# Designing a minibinder against a bacterial ferredoxin

The binder covers a ferredoxin surface made of helices, the loops around them and a patch of strand. Exposed leucine, phenylalanine and methionine side chains lie there among polar and charged groups.

Target sequence: MEKKTRKILRSNERCAGCGLCVLTCSFFNFGVFGMSRSFMRLERDDRTTSFVLSIDDGCKSCGECVRACAYKALRWEDEDPRSRS

Starting minibinder, 94 residues: GVEEIRRIAREFVLSPDVTPANALDVMKELDEIAQNAPEEERERAERIAGGGSLGIALIFAPESDMARELIRLLGEEAQELAREILDLYAAKNS

Backbone model:
Amino acid sequence: MEKKTRKILRSNERCAGCGLCVLTCSFFNFGVFGMSRSFMRLERDDRTTSFVLSIDDGCKSCGECVRACAYKALRWEDEDPRSRS
Amino acid sequence: GVEEIRRIAREFVLSPDVTPANALDVMKELDEIAQNAPEEERERAERIAGGGSLGIALIFAPESDMARELIRLLGEEAQELAREILDLYAAKNS
């Protein structure tokens, strides 16, 4: 069953860098737990302790990364959308 | 191979620098080793690397029921590595 395309909000400042979202996305979409086979990407800034979350265009918005994130760095955007196409 | 995956995960957890940033580098290294495994061994190497990565991620997200369930799905070798990682980390910080 195919999910609708919902937007996932990213709050990089809340990210602790645990990597679960990347691993989870890899599993549910690619059947492996590979950091390179995932629609979710997580990178660090070498000069700081900051982490940057990026979502590839192939993402089907399954939401498993949202469920996996214990730090609420990933959240669903929609509550009461005013327009949807 | 598989032995290298286990060794790297153990060495990281026992190191003085168990941080999220360093853990991400380790997880990328485990994935690279698994992808470069011989074809006959690759699926097994990927499962064990997954166990290592999920075990390390649990250090920083210890309340994740999802990660624990996913480890079970990977099989006994992955479960063993994940448990070893967590036990070693806990013993070091006790």

In the starting model, binder helix 2 lies across target M35, S36, L42, R44 and F51. Helices 3 and 4 cover target C18, L20, L23, F27 and F33 and reach R37, R67 and A68. All structures and binding effects here are computed estimates that would need confirming by experiment.

Each mutant is built from, and compared with, the best design so far, called the template.

## L73P

Does binding get worse or better with L73P?

Prediction: Most likely neither. Binder L73, in helix 4, rests against target F27, whereas proline makes no lasting contact. This packing appears dispensable, and the template keeps leucine.

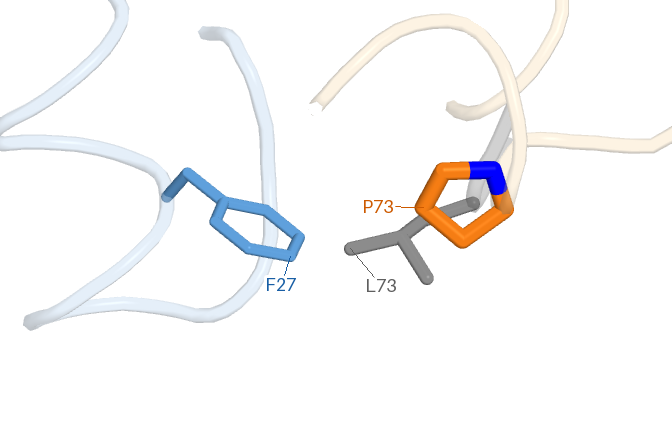
L73P beside target F27, with the old side chain in gray, the new one in orange and the target in blue. Throughout, dashed lines are the polar contacts of just the one model drawn; the discussion ignores those that don't recur across predictions.

## L24V

Compared with the template, does L24V improve binding?

Prediction: No, binding is on a par. In helix 2, leucine touches target L42 and F51. The shorter valine keeps L42 and trades F51 for M35, while binder K28 gains a salt bridge to target E43. Gains and losses may cancel, and the template stands.

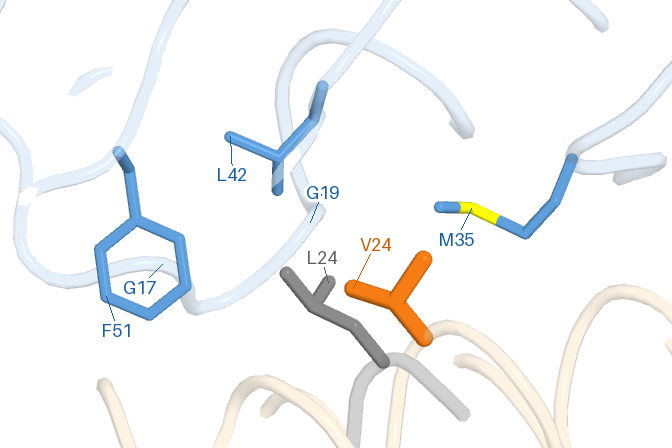
L24V among target M35, L42 and F51.

## P20A, L24Y and F60V

Up, down or flat: binding after P20A, L24Y and F60V?

Prediction: Flat. Alanine leaves proline's partners, target G17 and F51, for A16. Tyrosine retains leucine's packing, adds target M35 and hydrogen bonds to the L42 backbone. In helix 3, valine preserves both the contact with target C18 and the backbone hydrogen bond to Y71, which needs no particular side chain. The site seems to accommodate this set, but it is not adopted.

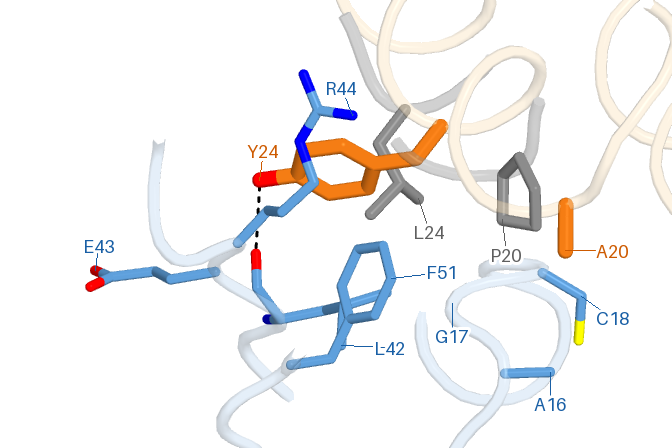
L24Y and P20A near target A16, G17, L42 and F51.

## A21E, D25R and L54Q

Is binding worse or better with A21E, D25R and L54Q?

Prediction: Much worse, most likely. No reliable pose emerges, so only the old contacts offer clues. Binder A21 and D25 both meet target R44, the aspartate through a salt bridge that arginine would replace with like charges. Glutamine puts a polar group where L54 covers target L23 and F33. Either could contribute, and the template is kept.

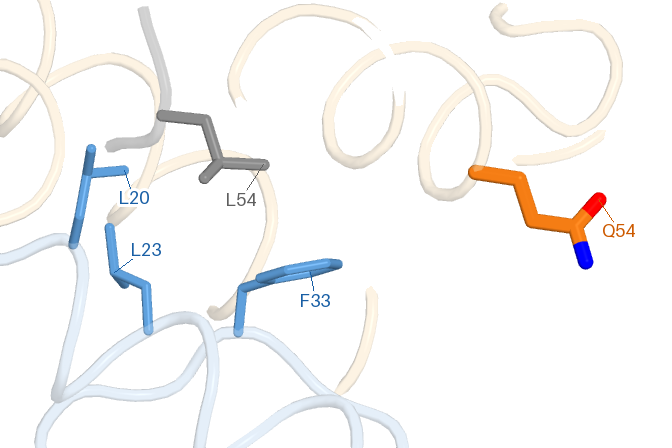
L54Q laid onto the template's pose, near target L20, L23 and F33.

## A21Q, I56L and M66F

Do A21Q, I56L and M66F improve on the template's binding?

Prediction: Yes, binding improves. Glutamine in helix 2 keeps alanine's contact with target R44 and extends to F51. In helix 4, phenylalanine meets the same target residues as methionine, T24, R67 and A68, perhaps covering them better with its broad ring. Position 56 has no steady contact before or after. The credit cannot be divided, and all three changes enter the template.

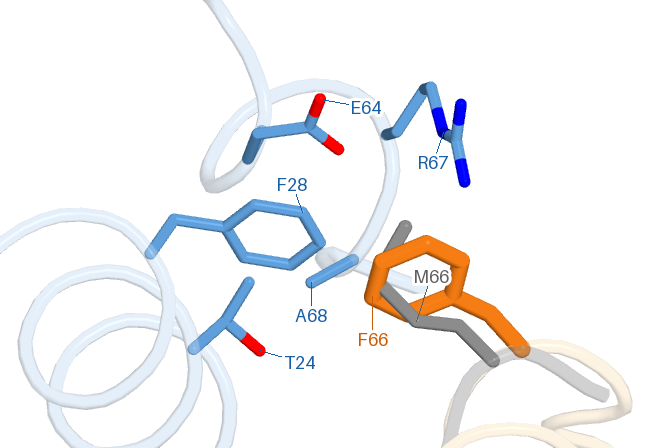
M66F beside target T24, R67 and A68.

## K28F, L54K and F66T

Does binding go up, down or stay flat after K28F, L54K and F66T?

Prediction: Down. Phenylalanine at 28 touches target M35, as lysine does. Lysine at 54 leaves target F33 for L20, bringing a charge to a greasy patch. The small threonine at 66 loses target T24 and A68 and only grazes R67. Poorer hydrophobic coverage is a plausible cause, and the template is unchanged.

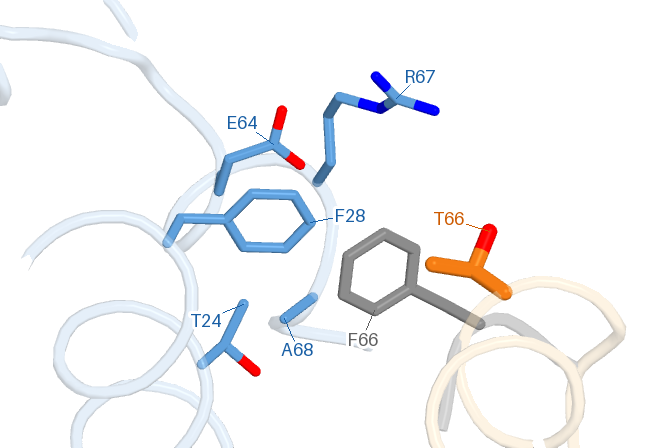
F66T near target T24, R67 and A68.

## M27K

Does M27K make binding worse or better?

Prediction: Better, most likely. Like methionine, lysine lies against target M35, but its amino group also hydrogen bonds to the C18 backbone. A long carbon chain with a donor at its tip seems to suit this partly greasy, partly polar spot. Nearby in helix 2, binder K28 leaves target M35 and bonds to the L42 backbone. M27K is carried forward.

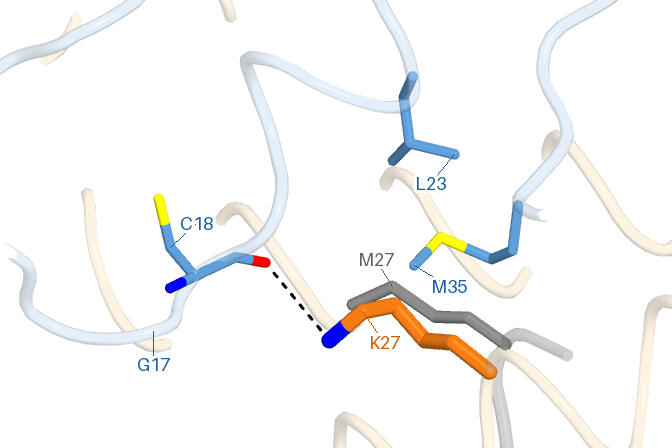
M27K with target C18 and M35.

## L58R

Is binding improved over the template with L58R?

Prediction: No, binding declines. Neither side chain at this helix 3 position holds a target contact, and binder L54 even gains one with target F33. The contacts do not explain the decline. The template stays.

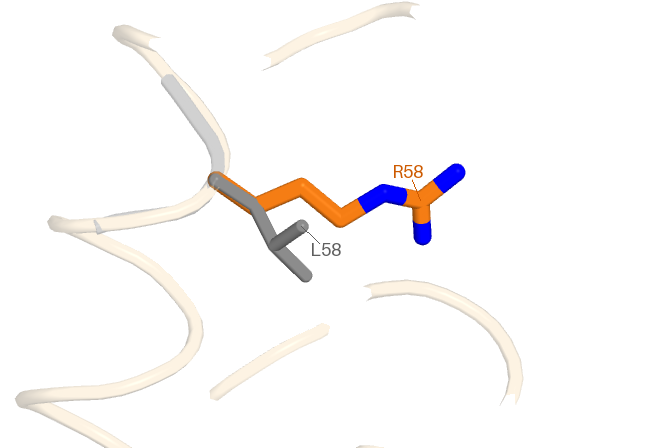
L58R, with no target residue close enough to be drawn.

## D25E, E46I and L70A

Up, down or flat: binding after D25E, E46I and L70A?

Prediction: Far down, with no dependable pose. Glutamate keeps the charge of D25 but may be too long to pair the same way with target R44. Isoleucine cannot replace the salt bridge from binder E46 to target R37, and alanine removes most of the side chain that meets target F28 and F33. Their separate effects are unknown, and none is kept.

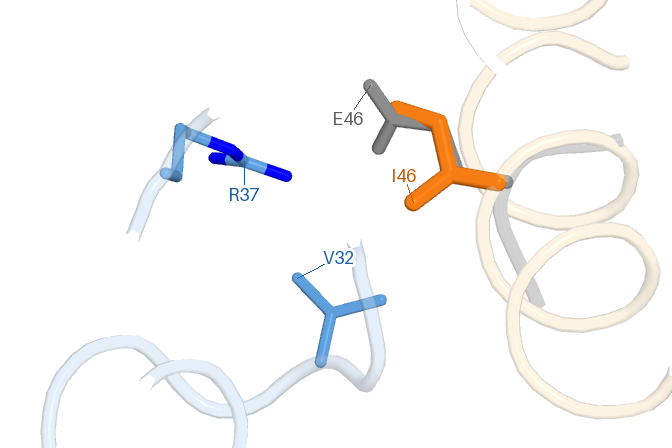
E46I laid onto the template's pose, near target V32 and R37.

## N22F, D31E and E46L

Does binding get worse or better with N22F, D31E and E46L?

Prediction: Worse, most likely. Binder N22 only brushes target R44, and phenylalanine finds no steady partner. Glutamate at 31 retains aspartate's hydrogen bonds to target S36 and adds one to the M35 backbone. Leucine at 46 exchanges the salt bridge with target R37 for packing against V32, while binder K28 loses its bonds to target L42 and E43. The lost charge pairs may outweigh the gains, and the template holds.

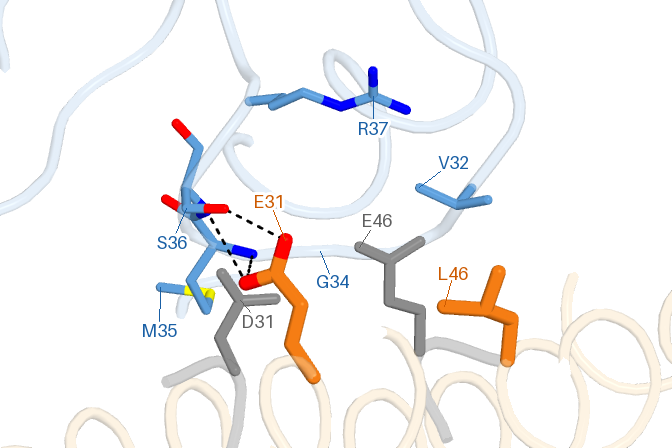
D31E and E46L along target V32, M35, S36 and R37.

## P20Y, L24Q and D25Y

Compared with the template, do P20Y, L24Q and D25Y improve binding?

Prediction: No, binding declines sharply. Tyrosine at 20 spreads beyond target F51 to G17, L42 and R44. Glutamine at 24 bonds to the target L42 backbone but gives up leucine's packing, and tyrosine at 25 loses the R44 salt bridge. The wider coverage at 20 apparently cannot make up for these losses. The set is dropped.

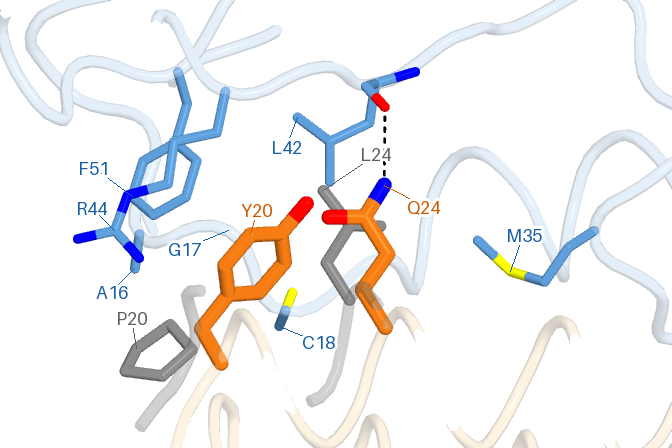
P20Y and L24Q near target G17, L42, R44 and F51.

## G52A, L58R and A67R

Is binding up, down or flat after G52A, L58R and A67R?

Prediction: Up. Arginine at binder position 67, in helix 4, keeps alanine's contact with target L20, reaches A70 and hydrogen bonds to the A68 backbone. Position 52 stays clear of the target, though alanine may steady helix 3. R58 just skims target L20. Since L58R alone is predicted to weaken binding, the gain probably comes from the other changes or from the combination. All three join the template.

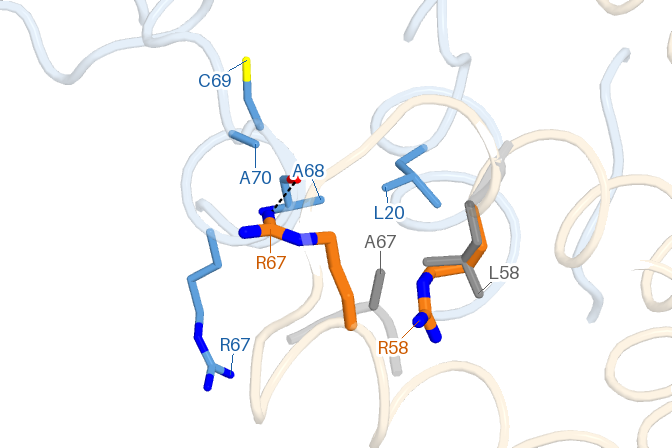
A67R and L58R near target L20, A68 and A70.

## E46M, F66P and R67A

Is binding worse or better with E46M, F66P and R67A?

Prediction: Worse, most likely. Methionine forfeits the salt bridge to target R37 and hardly reaches F33. Proline at 66 loses target T24, and alanine at 67 keeps only target L20, giving up A70 and the A68 backbone bond. Each loss could matter, and the template is retained.

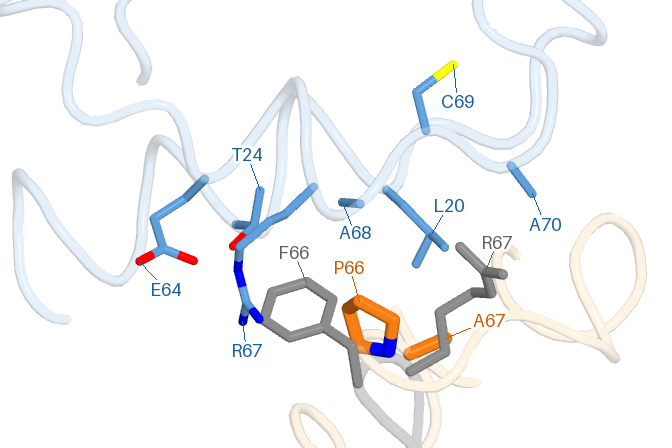
F66P and R67A beside target L20, T24, R67, A68 and A70.

## F60W, F66Y and R67V

Do F60W, F66Y and R67V improve on the template's binding?

Prediction: No, binding is about level. Tryptophan keeps the backbone bond to target Y71 but loses C18. Valine at 67 loses arginine's contacts, apart from a faint touch on target L20. Tyrosine at 66 still lies against target R67 and A68, and it adds hydrogen bonds to T24 and E64, which may compensate. The template does not change.

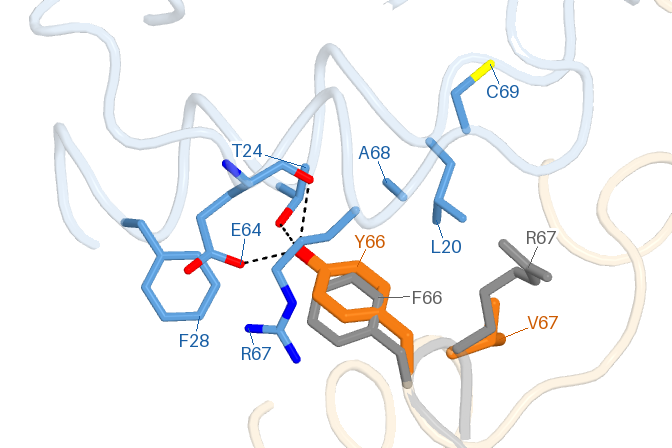
F66Y and R67V near target L20, T24, E64, R67 and A68.

## Q21L, L54M and A57L

Up, down or flat: binding after Q21L, L54M and A57L?

Prediction: Far down. Leucine at 21 still meets target R44 and F51 but cannot make the hydrogen bond that glutamine now forms with the T49 backbone. Methionine at 54 trades target L23 for L20, and leucine at 57 adds C18 to its L20 contact. Binder F60 loses target C18, and binder R67 loses target A68 and A70, suggesting that extra bulk in helix 3 displaces its neighbors. None of these changes is kept.

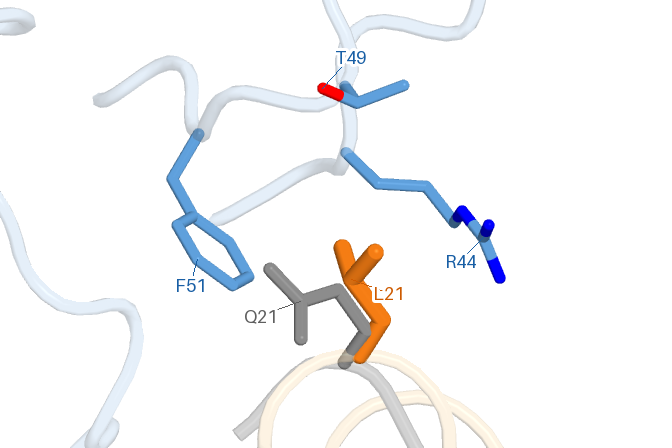
Q21L with target R44, T49 and F51.

## D25Q, D31R and P62N

Do D25Q, D31R and P62N make binding worse or better?

Prediction: Much worse, most likely. The mutant has no trustworthy pose. Glutamine removes the charge that pairs with target R44. Arginine puts a long, positive side chain where D31 bonds to target M35 and S36, and asparagine replaces a loop proline resting on target A70. Losing both helix 2 aspartates is a likely cause, and the template remains.

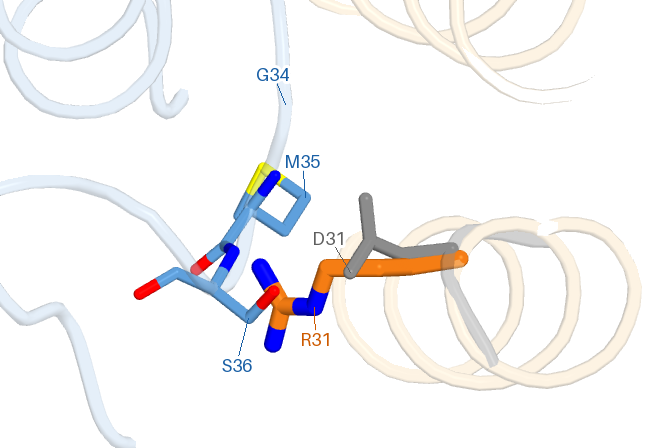
D31R laid onto the template's pose, beside target G34, M35 and S36.

## D31I

Compared with the template, does D31I improve binding?

Prediction: No, binding falls steeply. Isoleucine still touches target M35, but its side chain cannot hydrogen bond to the M35 backbone or to S36. In helix 3, binder S53 and L54 also lose target L23 and F33, respectively. This single change suggests that D31 anchors the binder on the target loop, and aspartate stays.

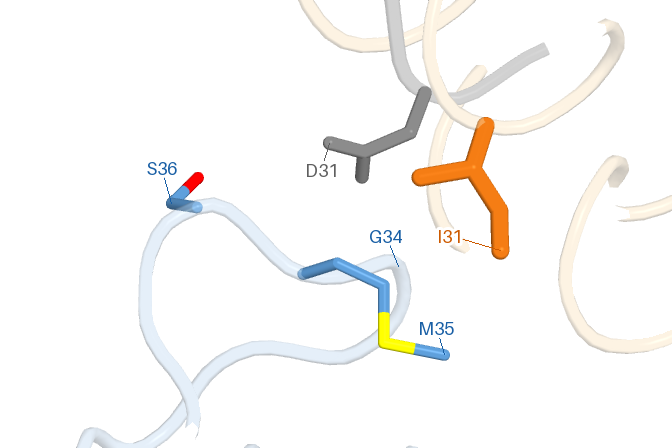
D31I beside target G34, M35 and S36.

## The resulting design

The best design carries A21Q, M27K, G52A, I56L, L58R, M66F and A67R. It has a confidently modelled interface and is predicted to bind far better than the start.

Final sequence: GVEEIRRIAREFVLSPDVTPQNALDVKKELDEIAQNAPEEERERAERIAGGASLGLARIFAPESDFRRELIRLLGEEAQELAREILDLYAAKNS

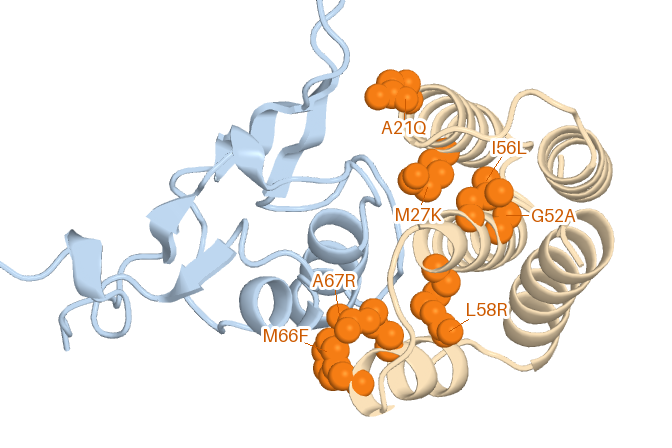
The final complex, with the target pale blue, the binder pale orange and side chains that differ from the start as orange spheres.

## What this target wants from a binder

The predictions favor a polar grip from helix 2. The clearest evidence, from single changes, supports aspartate at binder position 31 for target M35 and S36, and lysine at 27 for the target C18 backbone. They also favor binder D25 opposite target R44 and binder E46 opposite target R37. Every mutant replacing either fares worse, though always with other changes present.

Around these anchors, grouped changes point to binder L54 over target L23 and F33, a small residue at 57, and an aromatic ring at 66 against target T24, R67 and A68. Binder Q21 and R67 add hydrogen bonds to the target backbone, although the arginine appears replaceable in some combinations. Position 24 tolerates valine or tyrosine, and 60 and 73 also seem permissive.

The predictions argue against replacing the interface acids with greasy or positive side chains, making 54 polar, shrinking 66 or crowding helix 3.